Q: A tyrosine on a loop, alongside a helical surface of mixed nonpolar and acidic residues, marks a site on archease from the TACK group of archaea. I have a 70-residue minibinder for that site.

The target sequence is: MGRRFLELEADVGFEVWAEDLNSLFEEAALSMYEIMVDVEKVERSIERHISVSAPDIEMLLHHWLSELLFITDVERIVFSDFEVKISGNDLEGRAWGEFIDVERHNPKTEIKAVTYHKLSVREEGGVWRCTVVLDI

The starting binder is: NLLERIEELLEELAEYIEQMIQVIEDYLEYAAENEDASYADMDQEVDEYRFKQKEVLKQIYDTVEELLAQ

Predicted complex (target, then binder):
Amino acid sequence: MGRRFLELEADVGFEVWAEDLNSLFEEAALSMYEIMVDVEKVERSIERHISVSAPDIEMLLHHWLSELLFITDVERIVFSDFEVKISGNDLEGRAWGEFIDVERHNPKTEIKAVTYHKLSVREEGGVWRCTVVLDI
Amino acid sequence: NLLERIEELLEELAEYIEQMIQVIEDYLEYAAENEDASYADMDQEVDEYRFKQKEVLKQIYDTVEELLAQ
Repeated sequence: MGRRFLELEADVGFEVWAEDLNSLFEEAALSMYEIMVDVEKVERSIERHISVSAPDIEMLLHHWLSELLFITDVERIVFSDFEVKISGNDLEGRAWGEFIDVERHNPKTEIKAVTYHKLSVREEGGVWRCTVVLDI
Repeated sequence: NLLERIEELLEELAEYIEQMIQVIEDYLEYAAENEDASYADMDQEVDEYRFKQKEVLKQIYDTVEELLAQ
């Protein structure tokens, strides 16, 4: 037995699917926070409101996730539940969580930024799908 | 003193916000007459100013904590 080290780019990402755009954006946010913490251990005692706009759906997803990350980085709140309402180019969102607790939340990966790399949102056969790549 | 430090940081924050708004306004003016305008290029520049805002906000938070510890 042995090991091999490979030269890989230090990126992490996810693919998410759902039956509508609101659920897709909610699941994408949850996936981003699962990368950062044990989301199951995050209580929902603090609520934040998010309002973002963009000229297309892929940019809207980028703005949604980036705003959540901004709040986490500045206010030191991690989120575990989300509600999204998309109307045209506008998103109104709600997120619930609590101040980070290093012992209980078990921090995993720090995310520096949500990137535009390979960012996509598509609908195929009544299923919405997105791909997001994060800079760590 | 720490209150003066907070005031300076708030002024710095306001400057980054103004610069971010200017980037957006320049894009909107250009895009109104040019279909080749790149929203993603504009937004990457906006992201740079949002990063600077975040750095200032963290310093404000830290300075307030120091003030309250006195």

How do the two meet?

A: Every structure and outcome here is computed rather than measured, so real binding may differ. The binder uses its second helix. Its Y39 lies against target P55, M59 and H63, while its D43 and Q44 meet that loop tyrosine, Y116. Further along, binder R50, K54 and L57 gather around target F70, and binder K58 touches target D73. Salt bridges join binder R50, K54 and D62 to target E67, D73 and R76, respectively. This is our baseline until a variant outranks it.

Q: Verdict on D43M in the binder?

A: Beneficial, with a large predicted gain. The aspartate hydrogen-bonds to target Y116, whereas methionine rests against target H63, and binder D47 takes up a hydrogen bond to Y116. The gain plausibly comes from adding a flexible, nonpolar contact while the tyrosine keeps a polar partner. D43M joins the baseline.

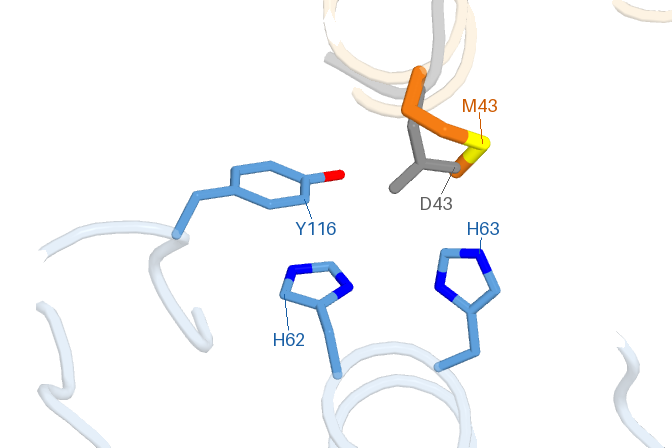
D43M, with the old side chain in gray, the new one in orange, and target H62, H63 and Y116 in blue. Throughout, dashed lines are the polar contacts of just the one model drawn; the discussion ignores those that don't recur across predictions.

Q: Would Y39F help or hurt the interaction with the target?

A: Hurt, and badly, in the prediction. Binder Y39 sits against target P55 and M59 and hydrogen-bonds to H63. With phenylalanine, the binder cannot be placed reliably. Only the hydroxyl is removed, which suggests that its hydrogen bond helps anchor this end of the helix. Y39 stays.

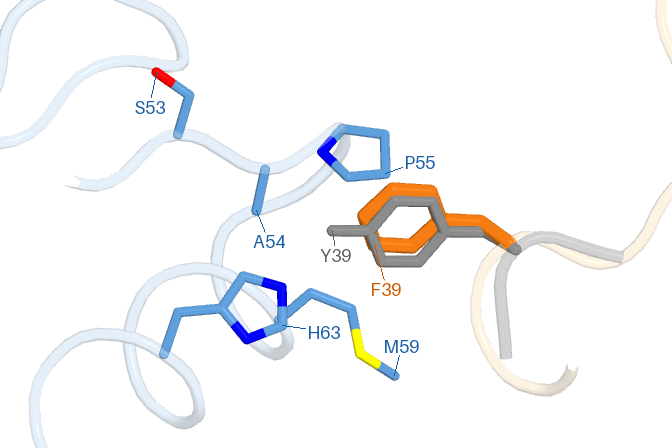
Y39F, laid onto the baseline pose, beside target P55, M59 and H63.

Q: What verdict would you give K54H with Y61T?

A: Unfavourable; predicted binding drops sharply. Binder K54 lies against target F70 and forms a salt bridge with D73, while binder Y61 touches target V74. The variant has no dependable pose. A shorter, mostly uncharged histidine probably cannot keep the bridge, though the threonine may share the blame.

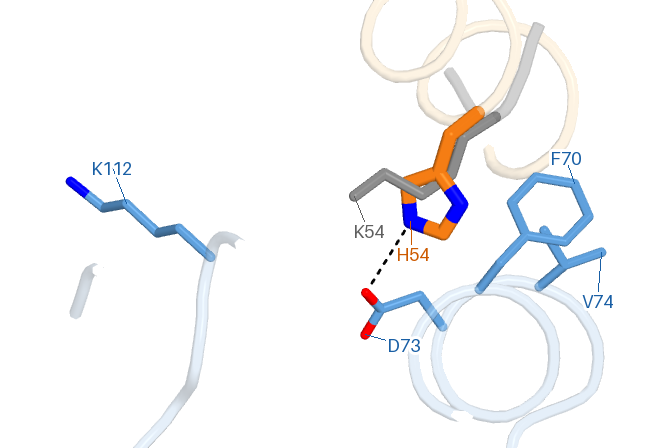
K54H beside target F70, D73, V74 and K112.

Q: Does R50Y with Y61L bring about stronger binding than the baseline's?

A: No, modelled binding weakens greatly, and the binder's position becomes uncertain. Binder R50 normally pairs with target E67 and leans on F70. Tyrosine offers a ring but no positive charge, a likely cost, although the change to leucine at binder 61, next to target V74, cannot be judged separately.

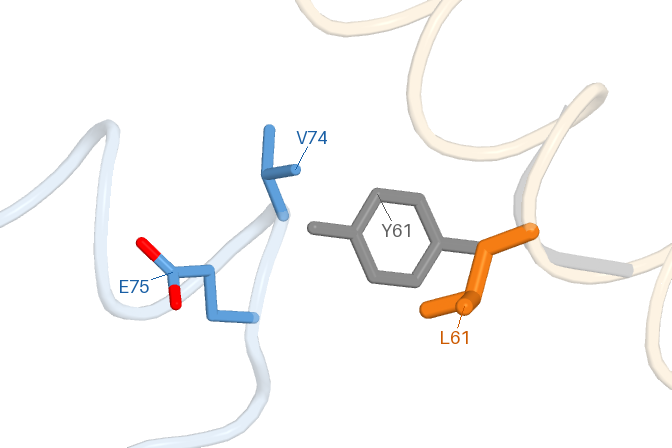
Y61L, superimposed on the baseline pose, near target V74 and E75.

Q: Verdict on K54G plus K58E?

A: Strongly detrimental, by prediction, with no convincing arrangement of the complex. Glycine removes the side chain that reaches target F70 and D73, and it tends to loosen helices. Binder K58 only grazes D73, but glutamate there would bring a negative charge near that acid. Any of these could contribute.

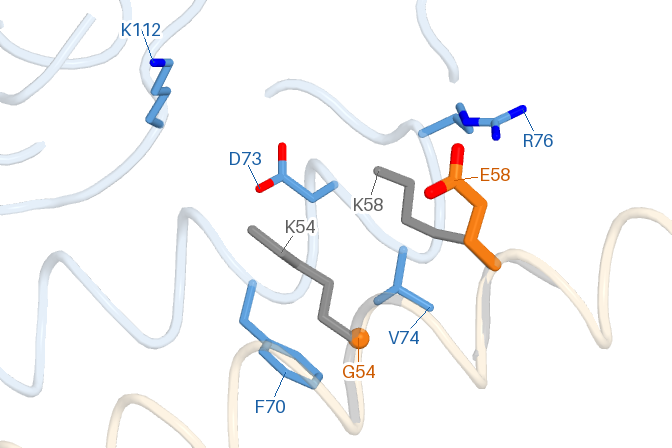
K54G and K58E, laid onto the baseline pose, with target F70, D73, V74 and R76.

Q: Would Y39T together with D47N help or hurt?

A: They are expected to hurt a great deal, and no clear binding pose emerges. Threonine is probably too short to span target P55, M59 and H63 as binder Y39 does. Asparagine can still hydrogen-bond, but without the charge of binder D47 it may suit target Y116 less well. Their individual shares are unknown.

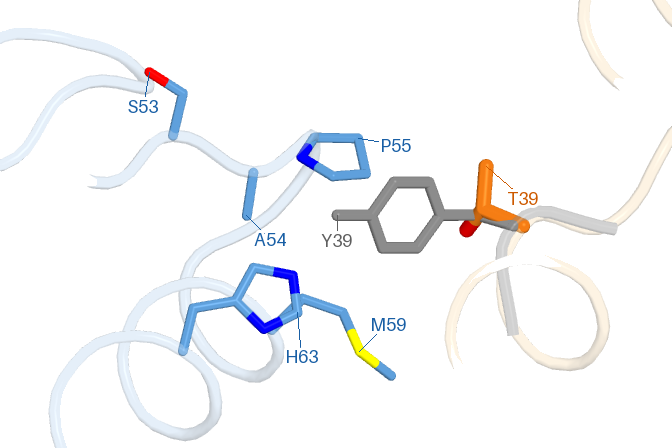
Y39T, overlaid on the baseline pose, near target P55, M59 and H63.

Q: How would you judge Y39H with L57F?

A: Unfavourable; computed binding falls steeply, leaving no trustworthy pose. Histidine is aromatic and polar, yet it may lack the reach of tyrosine toward target H63. Binder L57 fits against target F70 and V74, where phenylalanine could be too bulky. Either substitution might be responsible.

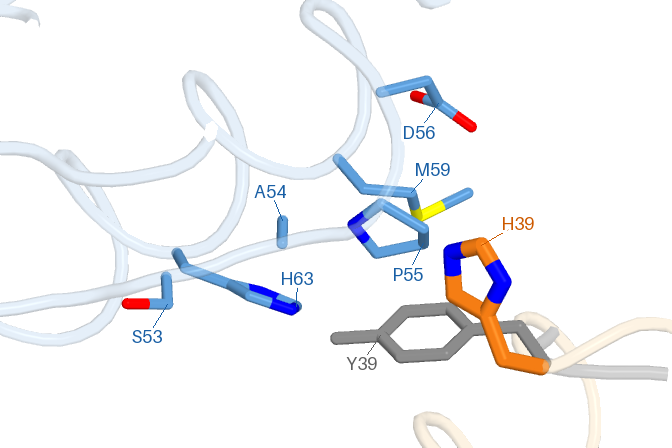
Y39H, laid onto the baseline pose, with target P55, D56, M59 and H63.

Q: Does D47L give stronger binding than the baseline?

A: No, binding is predicted to be far weaker. Binder D47 touches target Y116 and hydrogen-bonds to it. A leucine side chain cannot make that bond, and the variant finds no settled placement. As this substitution comes alone, it suggests that nonpolar contact is no replacement for the carboxylate.

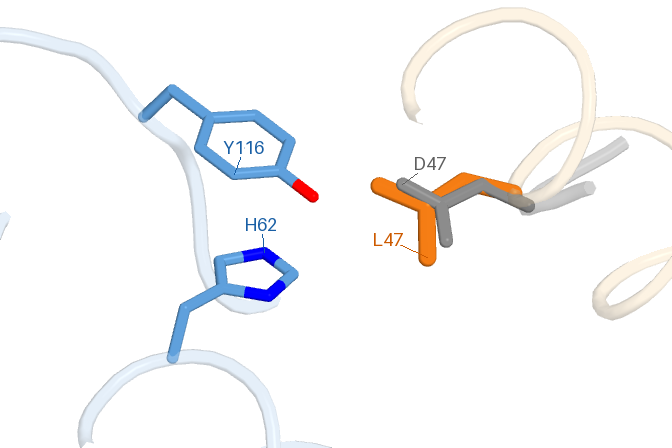
D47L beside target H62 and Y116.

Q: Verdict on R50Y combined with K54Q?

A: Detrimental, by a wide predicted margin. Binder R50 and K54 bridge to target E67 and D73, and both replacements are neutral. The pose is too uncertain to show new contacts, but losing two positive charges opposite two acids is a reasonable explanation.

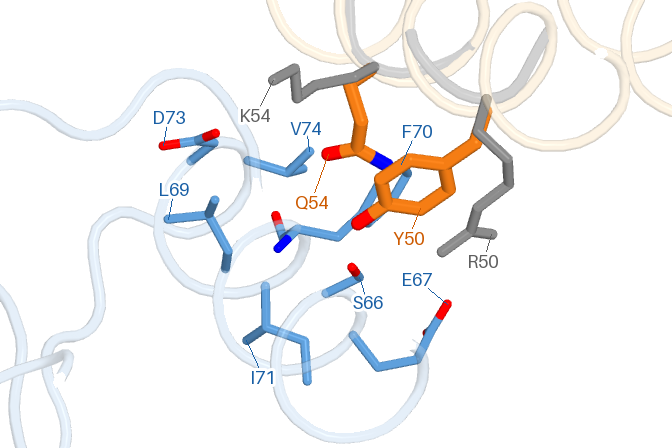
R50Y and K54Q, superimposed on the baseline pose, with target E67, F70 and D73.

Q: Would D47W help or hurt?

A: Hurt severely, the prediction says, and the binder has no reliable position. Tryptophan is much larger than aspartate and cannot accept a hydrogen bond from target Y116 as a carboxylate does. As with leucine, the loss of that bond may be the problem, perhaps worsened by crowding.

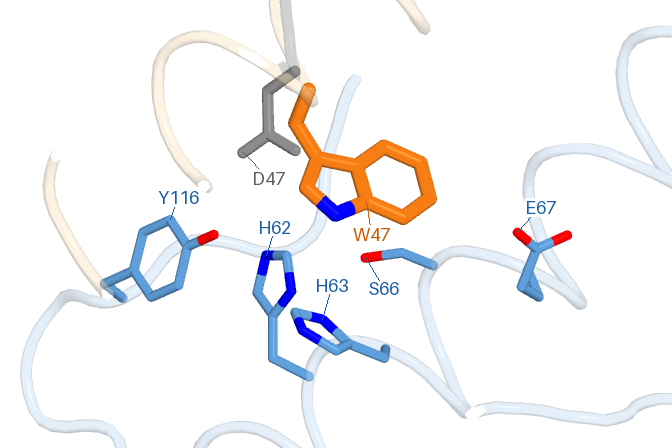
D47W among target H62, H63, S66, E67 and Y116.

Q: What verdict would you give Y61V?

A: Neutral; predicted binding is about flat. Binder Y61 rests on target V74, and valine only brushes it, so the ring's contact seems to add little. That hints that the earlier pairs involving position 61 suffer mainly from K54H and R50Y, though threonine and leucine need not behave like valine. The baseline keeps Y61.

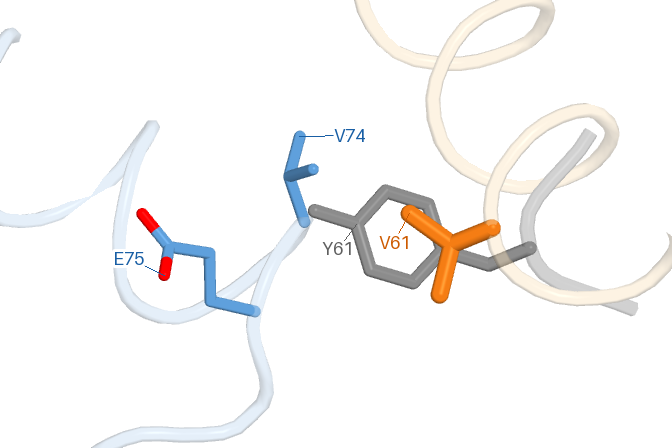
Y61V beside target V74 and E75.

Q: Does Y39L with K54F strengthen binding over the baseline?

A: No, expected binding is much weaker, with no well-defined complex. Both new side chains could in principle make nonpolar contacts. However, leucine cannot hydrogen-bond to target H63, and phenylalanine cannot form a salt bridge with target D73. Hydrophobicity alone appears insufficient in at least one of these places.

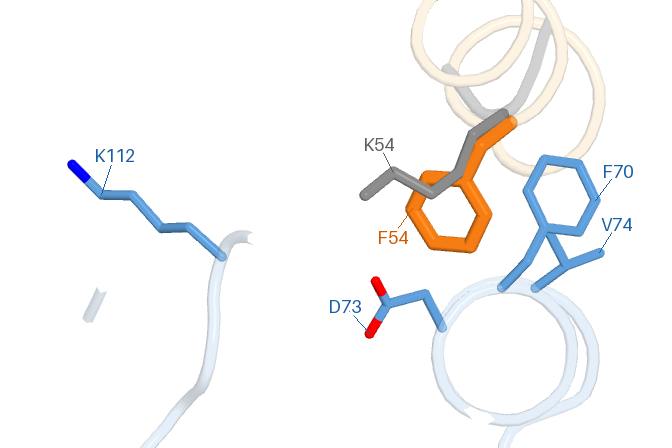
K54F, overlaid on the baseline pose, near target F70, D73, V74 and K112.

Q: Verdict on L57R with K58S?

A: Heavily detrimental, as modelled, and the docking becomes unclear. Arginine puts a charge where binder L57 covers the nonpolar target residues F70 and V74. That seems a likelier cause than losing the faint touch of binder K58 on target D73, but the pair does not isolate it.

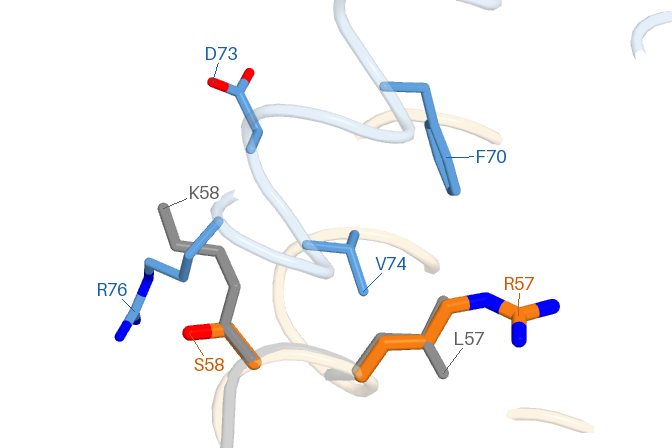
L57R and K58S, laid onto the baseline pose, with target F70, D73, V74 and R76.

Q: Would R50N alone help or hurt?

A: Hurt, with a large predicted loss. The salt bridge to target E67 disappears, and asparagine scarcely reaches F70. Binder Q44 picks up a contact with target Y116, which does not make up the difference. Arginine probably suits this spot because it supplies both charge and length.

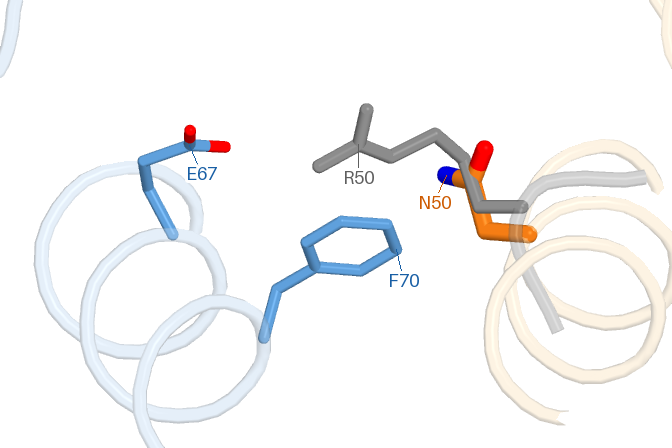
R50N beside target E67 and F70.

Q: What is your verdict on R50L with K58V?

A: Unfavourable; modelled binding goes far down, and no credible pose remains. Leucine might touch target F70 but cannot pair with E67, in keeping with the other replacements of binder R50. Valine at 58, near target D73, is a poor helix former and may add to the cost. The baseline still carries only D43M.

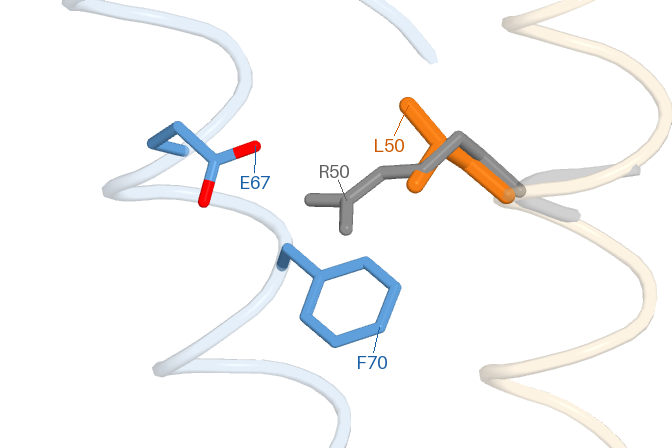
R50L, superimposed on the baseline pose, with target E67 and F70.

Q: Does A40R with Q44Y bring about stronger binding than the baseline's?

A: Yes, stronger binding is predicted. Neither binder A40 nor Q44 holds a steady target contact in the baseline. Now R40 forms a salt bridge with target E58 and lies against M59, while Y44 rests on target Y116. The larger side chains appear to widen the interface, though neither can take the credit alone. Both enter the baseline.

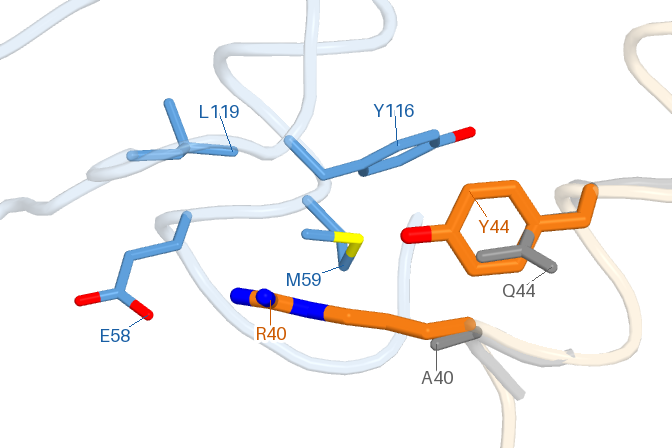
A40R and Q44Y with target E58, M59, Y116 and L119.

Q: Verdict on R40L with Y61R?

A: Beneficial, according to the prediction. Binder position 40 gives up target E58 and M59, and its leucine settles against Y116. At binder 61, tyrosine's contacts with target V74 and E75 give way to arginine's hydrogen bonds to the backbone of D73 and V74. R61 also lies against target R76, despite their like charges. The new contacts presumably outweigh that repulsion and the lost bridge, but the two substitutions cannot be weighed separately. Both are carried forward.

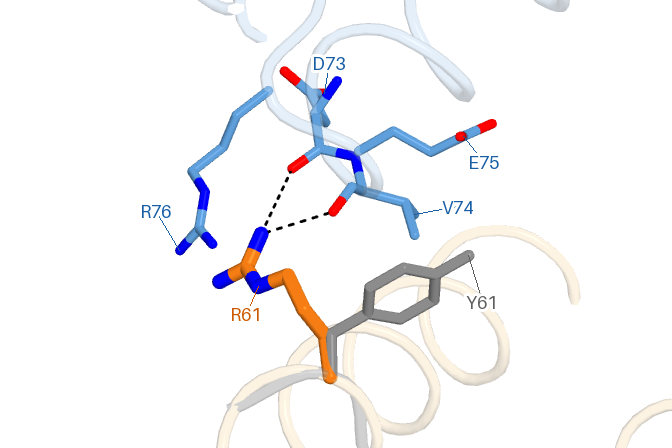
Y61R beside target D73, V74, E75 and R76.

Q: Would D47T help or hurt the interaction?

A: Hurt, with computed binding far below the baseline's. Threonine loses the hydrogen bond to target Y116 and hardly meets that residue. Even with binder L40 and Y44 against the same tyrosine, the aspartate seems to be needed, and a small hydroxyl side chain does not stand in for it. D47 stays.

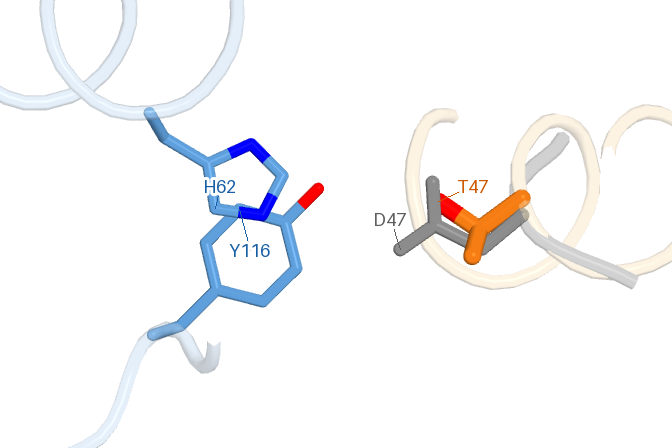
D47T beside target H62 and Y116.

Q: What verdict would you give L28E?

A: Neutral; expected binding is essentially unchanged. Position 28 is on the binder's first helix, and neither leucine nor glutamate makes lasting contact with the target, which probably explains the indifference. The baseline keeps L28.

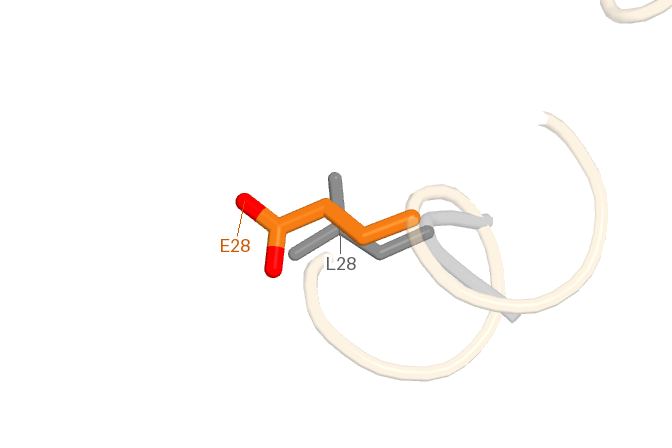
L28E, with no target residue close enough to be drawn.

Q: Which design ranks highest overall?

A: The one carrying A40L, D43M, Q44Y and Y61R relative to the start. It is predicted to bind far better than the starting binder, and its interface is modelled with confidence.

Its sequence is: NLLERIEELLEELAEYIEQMIQVIEDYLEYAAENEDASYLDMMYEVDEYRFKQKEVLKQIRDTVEELLAQ

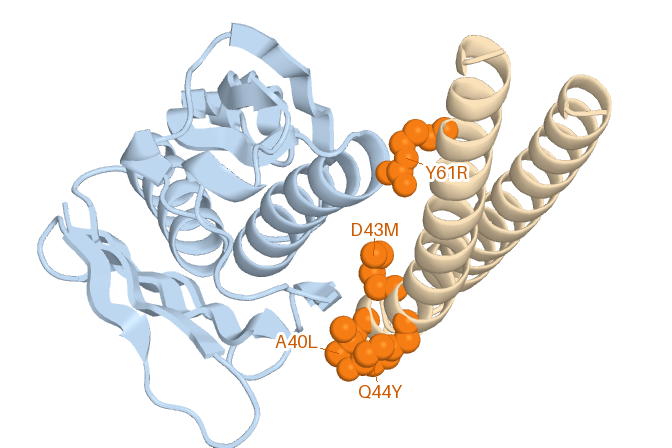
The whole final complex, with the target in pale blue, the binder in pale orange and the side chains that differ from the start as orange spheres.

Q: What does this target want from a binder?

A: The predictions favour one long helical face that combines nonpolar packing with well-placed polar groups. At one end, they favour tyrosine at binder 39, with its ring against target P55 and M59 and its hydroxyl bonded to H63. Around target Y116, they favour an aspartate at binder 47 for the hydrogen bond, together with nonpolar or aromatic side chains at binder 40, 43 and 44. Of those three, M43, which also reaches target H63, has the clearest support, since L40 and Y44 each arrive in a pair.

Along the target's helix, the preference is for long, positive side chains at binder 50 and 54, which lie against target F70 while pairing with E67 and D73, and for leucine at binder 57 over target F70 and V74. The case for R50 is direct, while those for K54 and L57 rest on paired substitutions. Binder 61 is more tolerant: valine does about as well as tyrosine, and arginine can reach the target backbone. Nearby, binder D62 and E65 form salt bridges with target R76, though no variant tests them.

The predictions argue against removing the hydroxyl of binder Y39, replacing D47, neutralising R50 or K54, and probably putting a charge at 57. They favour added packing around target H63 and Y116, provided those polar contacts stay in place.